A valine on a strand, flanked by other hydrophobic residues, marks this binding site on a GIY-YIG nuclease family protein from an unclassified Curtobacterium. The binder is a nanobody. All structures and binding outcomes here are computer predictions, judged by a model's score for the interface rather than by measurement.

Target: MPLSSDERKTYRVYALVDPTNGVPYYVGQTANTLANRRQDHVRKSGNTRKGTWVRGLLSNHLEPQIVLLEELTGHRRDAYEREAYWIRKLRDEGQPLLN

Starting nanobody: QVQLVESGGGLVQAGGSLRLSCTASGRTSSINLMAWFRQAPGKEREFLATVNLQDGTPYYMDSVKGRFTISRDKGKNTVYLQMDSLKPEDTAVYYCTAISFGGGRKKYWGQGTQVTVSS

Modelled complex:
Amino acid sequence: MPLSSDERKTYRVYALVDPTNGVPYYVGQTANTLANRRQDHVRKSGNTRKGTWVRGLLSNHLEPQIVLLEELTGHRRDAYEREAYWIRKLRDEGQPLLN
Amino acid sequence: QVQLVESGGGLVQAGGSLRLSCTASGRTSSINLMAWFRQAPGKEREFLATVNLQDGTPYYMDSVKGRFTISRDKGKNTVYLQMDSLKPEDTAVYYCTAISFGGGRKKYWGQGTQVTVSS
């Protein structure tokens, strides 16, 4: 982990969702604003399953929406623990997460 | 649970405007998104627009972009659909929906409001 992972910060655990139905396809965490993080996902979709999903939305003239699941103040490891919790929770519900 | 109540539907001449409203009540603290759908007779429900209640970001289907505007009251569980330049093909029952993540993903539907656009 980079040196900054030991700082106390506000972290946001979020889902990227299909804008038409709110179905979540990806869970992440960030110390940045959700607006900035959503733009990162749109601009830098990558060669992952999530990236392919984002490009699919873009080809249909849609963009992912980002929703806050949980906000916490702590260390990055705390944010990873809460991210893992939400991934498990939504998968147990049958949501089609690509993580 | 969440209850959604739509209002503002009615009869309007082609080229006219209507403003629909939707108010959520009940356990509303975890609503993340609200959206409008419509269903014309004999057709499937059609997604029109959504707004993120956390930051106000809207999205529109191309079919209504530029004519319809979704908005929300600041910090509230009320959303609006401003419909301008209405056409007879906009005739439908308009539904409000809400998506909540408080206890996992839940989707709620209103009962609908009729919009009729006469030529």

Numbering runs sequentially along each chain, not by an antibody scheme. The valine is target V67, touched at the start by the nanobody's N32, L33 and F101. CDR2 hydrogen-bonds along the same strand, while CDR3 reaches the target's loop around G22 and its helix at E93. Each candidate mutates the incumbent, the best nanobody so far.

Problem: How does the starting design fare with N52->H/Y59->K in CDR2 and G103->K/R105->N in CDR3?

Solution: It ranks far worse. The model cannot place the candidate reliably, so its contacts are unknown. Disturbing the hydrogen bonds from N52 to target Q65, Y59 to target R38 and R105 to the target loop may contribute.

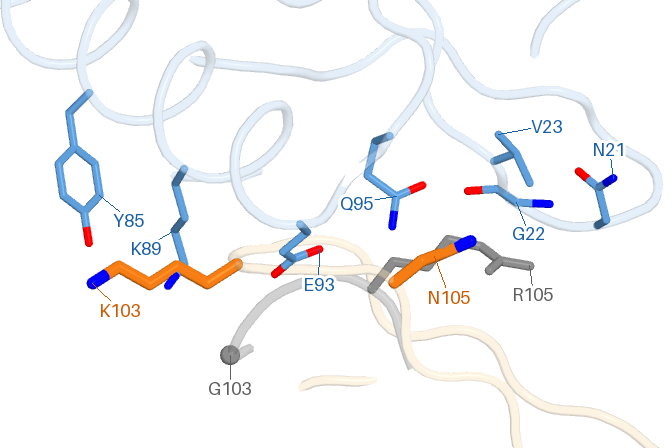
R105->N/G103->K laid onto the earlier pose, with old side chains gray, new ones orange and target residues, including N21, G22 and E93, blue. Each close-up shows one of several predicted models, with close polar atoms joined by dashes; the description keeps to bonds found in a majority of the models.

Problem: What follows from L33->M/Q54->Y/G103->A/K107->Y, spread over all three CDRs?

Solution: Predicted affinity is far lower. M33 touches more of the target and Y107 bonds to target N21, but Q54's hydrogen bond to the target L68 backbone goes, as does R105's to target G22. Extra packing may not repay those losses.

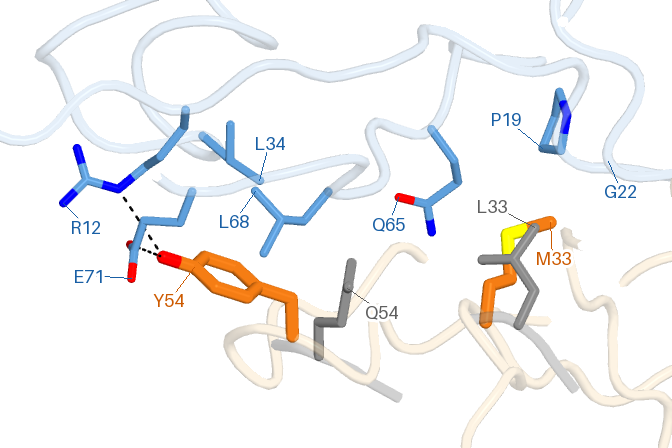
L33->M/Q54->Y near target P19, L34, Q65 and L68.

Problem: Does Q54->I in CDR2, with I99->V in CDR3, help or hurt?

Solution: The pair is expected to hurt. I54 lies against target L34 and L68, but its hydrocarbon side chain cannot replace glutamine's hydrogen bond. The shorter V99 no longer reaches target N21.

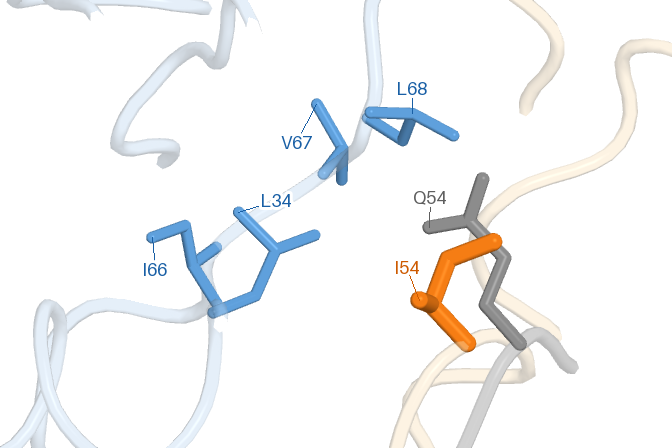
Q54->I beside target L34 and L68.

Problem: Where does N32->S/R105->F, in CDR1 and CDR3, rank?

Solution: It ranks better and becomes the incumbent. F105 gives up arginine's hydrogen bonds to the target loop but adds target P24 to its packing, plausibly because an aromatic ring suits proline. S32 loses a bond to target L68 yet stays on V67, which the binder's Q54 now also touches. Neither mutation is tested alone.

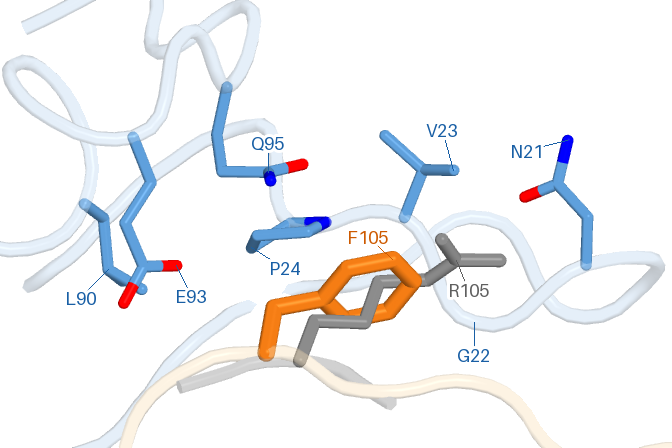
R105->F among target G22, V23, P24 and Q95.

Problem: What is the effect of Y59->F in CDR2 with F101->V in CDR3?

Solution: The score is about level, and the incumbent stays. F59 lacks tyrosine's bonds to the target backbone at H61 and E63, and V101 keeps only V67 of a broad hydrophobic target patch. New contacts, including M61 on target L62 and F105 on target L90, may compensate.

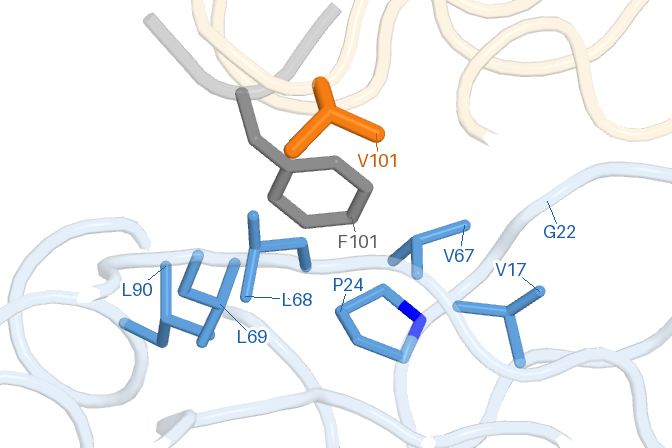
F101->V facing target V17, P24, V67, L69 and L90.

Problem: How does S32->N/D55->I/P58->T/F105->R compare, pairing two CDR2 mutations with two reversions?

Solution: It is inferior by the score. N32 and R105 recover their hydrogen bonds, but the ring's contact with target P24 disappears. I55 reaches target L34 and A35, while position 58 stays clear of the interface. Undoing the earlier gain could explain the drop.

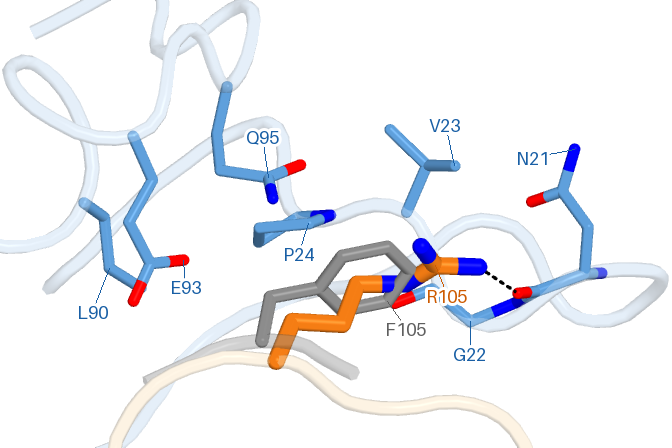
F105->R beside target N21, G22 and P24.

Problem: What do larger side chains do in CDR1 and CDR3, as in S32->Y/F101->W?

Solution: They are predicted to weaken binding. Y32 extends to target V17 and G22, but W101 retains only L69 of the target patch, and F105 loses its backbone bond to target E93. The two new rings may compete for space.

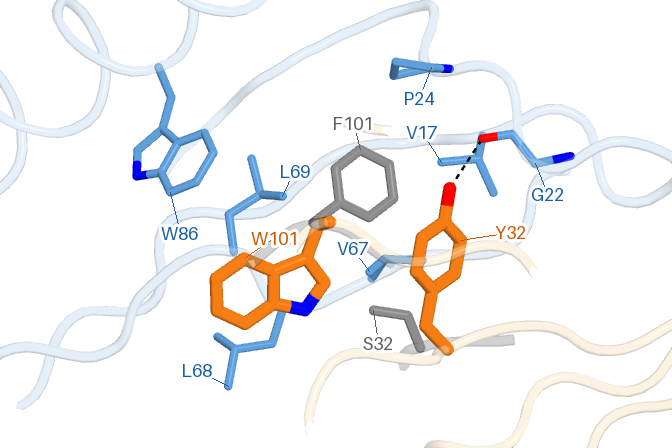
F101->W/S32->Y around target V17, G22, V67 and L69.

Problem: What happens with Y59->D alone, in CDR2?

Solution: Predicted affinity is higher, making this the incumbent. D59 keeps tyrosine's contacts with target P19, L62 and E63, and exchanges a hydrogen bond to target H61 for one to Q65. The binder's L33 and N52 also engage that glutamine, suggesting that a short polar side chain lets the nanobody settle against the strand.

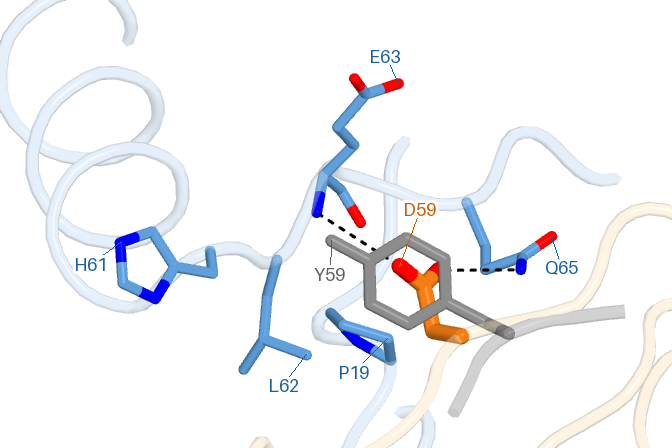
Y59->D with target P19, L62, E63 and Q65.

Problem: How does the model judge S32->N/T57->V/I99->K/K107->Y, which alters every CDR?

Solution: The candidate is far inferior by the score. V57 keeps its backbone bond to target Q65 but loses the packing, and K99 brings a charge beside target G22 with no evident partner. Although Y107 bonds to target T20, L33 leaves target V67 and F101 leaves target P24 and L69, which may matter more.

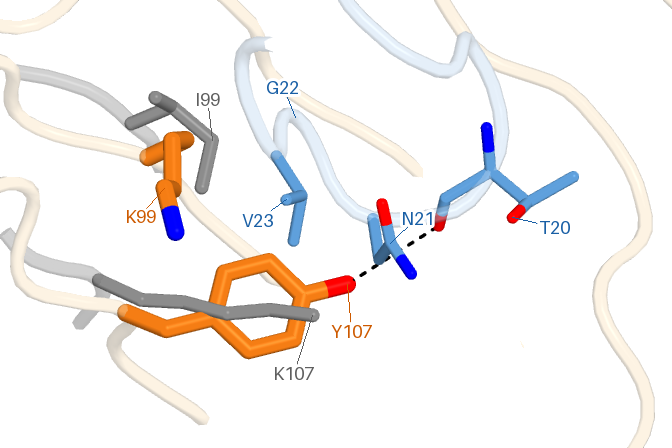
I99->K/K107->Y along target T20, N21 and G22.

Problem: Is L33->N/N52->K, in CDR1 and CDR2, a gain or a loss?

Solution: It is expected to hurt greatly, and no dependable pose emerges. In the incumbent, L33 rests on target Q65 and V67, and N52 hydrogen-bonds to target Q65 and I66. A polar replacement for leucine and a long, charged one for asparagine probably fit this strand poorly.

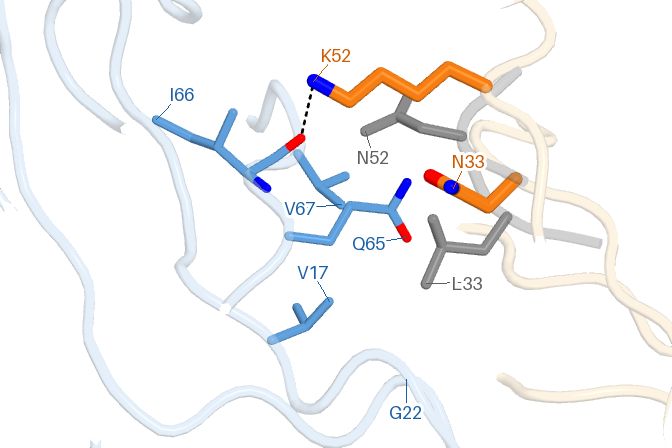
L33->N/N52->K near target Q65, I66 and V67.

Problem: What comes of making CDR3 more polar with F101->K/F105->Y?

Solution: Predicted affinity is lower. K101 bonds to the target L68 backbone but abandons the hydrophobic patch, and Y105 touches only target G22. The lost nonpolar contact is a likely cause.

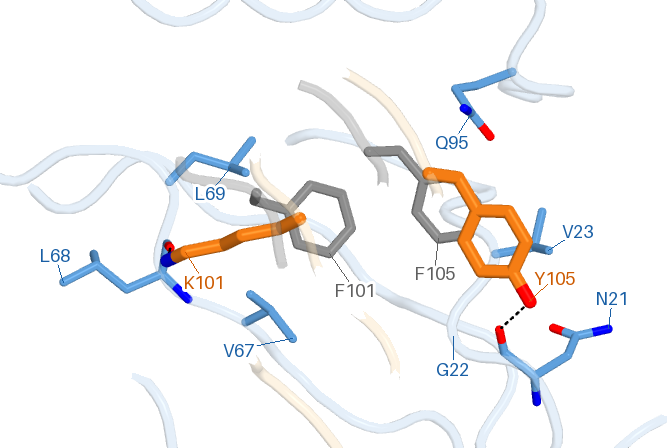
F105->Y/F101->K with target G22, V67, L68 and Q95.

Problem: Where does A35->L in CDR1, with I99->T/G103->P/G104->F in CDR3, leave the design?

Solution: It is superior by the score and takes over as incumbent. L35 reaches target N21 and G22, where alanine made no lasting contact, and T99 hydrogen-bonds to the target G22 backbone. Both glycines only grazed the target helix; now P103's backbone bonds to target K89 and F104 leans on target E93. Replacing glycines may also stiffen CDR3. The gain belongs to the set, and comes despite D59 losing its bond to target Q65.

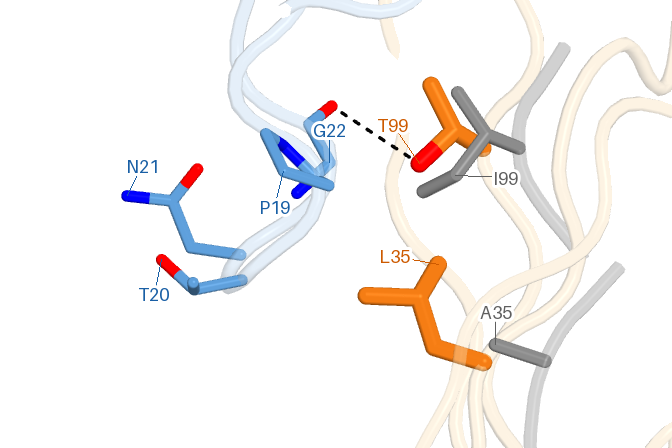
A35->L/I99->T against target T20, N21 and G22.

Problem: What is predicted for S32->L/D55->K/F101->L/F105->N, across the three CDRs?

Solution: Binding is predicted to weaken sharply. L32 and K55 change little at the interface, but L101 holds only target P24, and N105 trades ring packing for a bond to target Q95. Removing both aromatics plausibly loosens CDR3.

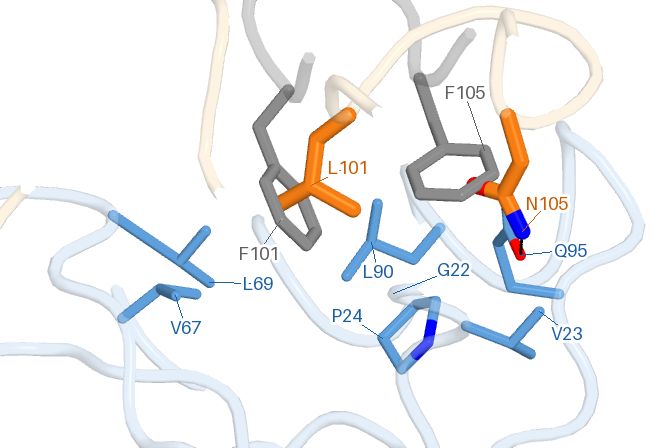
F101->L/F105->N near target P24, V67 and Q95.

Problem: How does Q54->M in CDR2 perform alongside F101->W/F104->I/K107->R in CDR3?

Solution: This candidate ranks worse. W101 keeps much of the target patch but misses A15 and V17, while I104 still meets target E93. M54 and R107 lack their predecessors' bonds to the target backbone at L68 and N21, which may add to the cost.

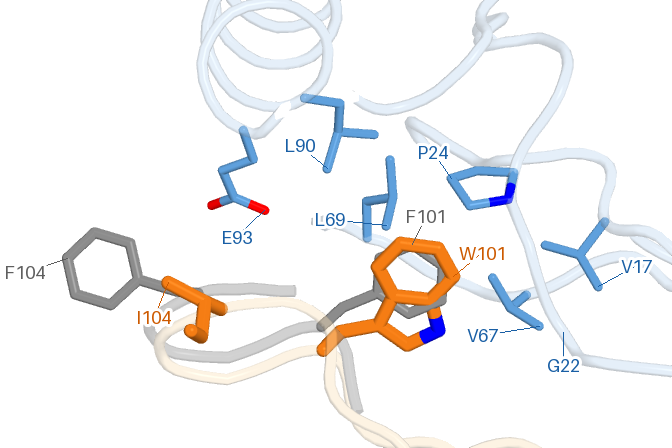
F101->W/F104->I with target V17, P24, L90 and E93.

Problem: And L33->G in CDR1, with F101->Y/F104->L/K107->R in CDR3?

Solution: Predicted affinity is much lower. G33 has no side chain to cover target V17 and Q65. Y101 bonds to target G22 and leaves target A15, L69 and L90, perhaps drawn aside by its hydroxyl. L104 and R107 keep the same partners.

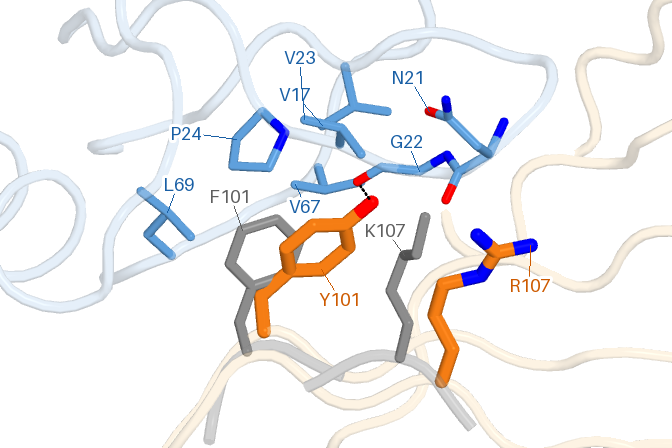
F101->Y/K107->R around target N21, G22, P24 and V67.

Problem: What does D55->Y/T99->S, in CDR2 and CDR3, do?

Solution: It ranks far worse, with no trustworthy pose to explain why. D55 only brushes target Q65 and I66, so tyrosine might crowd the strand, and serine might hold T99's bond to target G22 less firmly.

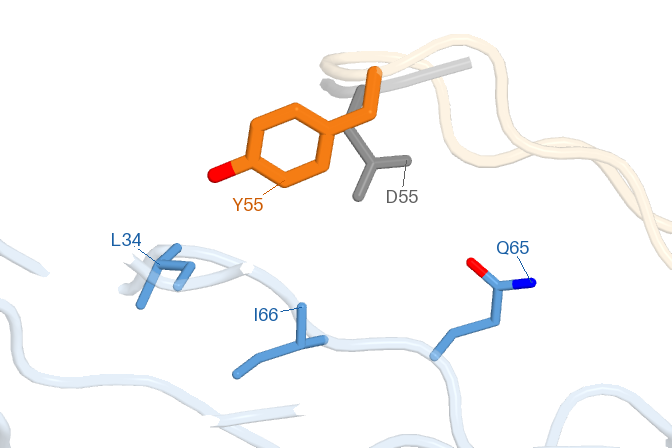
D55->Y laid onto the earlier pose, near target L34, Q65 and I66.

The best design carries N32->S/A35->L/Y59->D/I99->T/G103->P/G104->F/R105->F. It ranks far better than the start, and its interface is predicted with confidence.

Final nanobody: QVQLVESGGGLVQAGGSLRLSCTASGRTSSISLMLWFRQAPGKEREFLATVNLQDGTPDYMDSVKGRFTISRDKGKNTVYLQMDSLKPEDTAVYYCTATSFGPFFKKYWGQGTQVTVSS

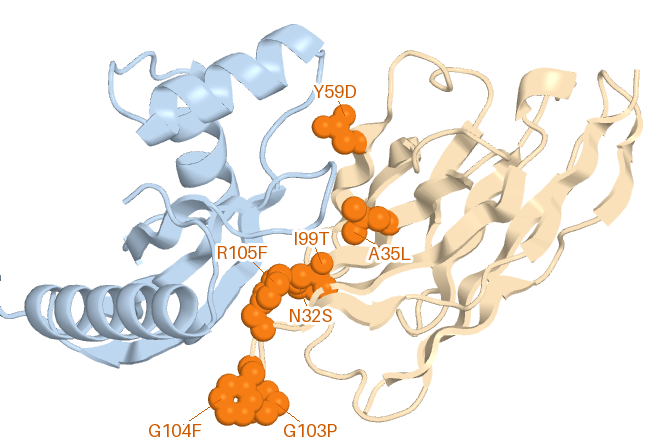
The final complex, with the target pale blue, the binder pale orange and side chains that differ from the start as orange spheres.

The predictions favor a binder that hydrogen-bonds along the target from E63 to L68, through N52, Q54, the T57 backbone and a short, polar D59, the only substitution shown to help on its own. Beside these, they favor a small S32, a hydrophobic L33, F101 on the patch around target V67 and F105 against target P24. As a group, L35 and T99 suit the target loop, and P103 and F104 its helix.

The predictions disfavor candidates that remove Q54's hydrogen bond, put histidine or lysine at binder position 52, or replace L33 or D55, though each of these changes comes with others. Larger or more polar residues at 101 also appear only in lower-ranked candidates, as does leucine, while a valine candidate holds level. Added bulk is best avoided where it displaces existing packing or a bond to the target backbone.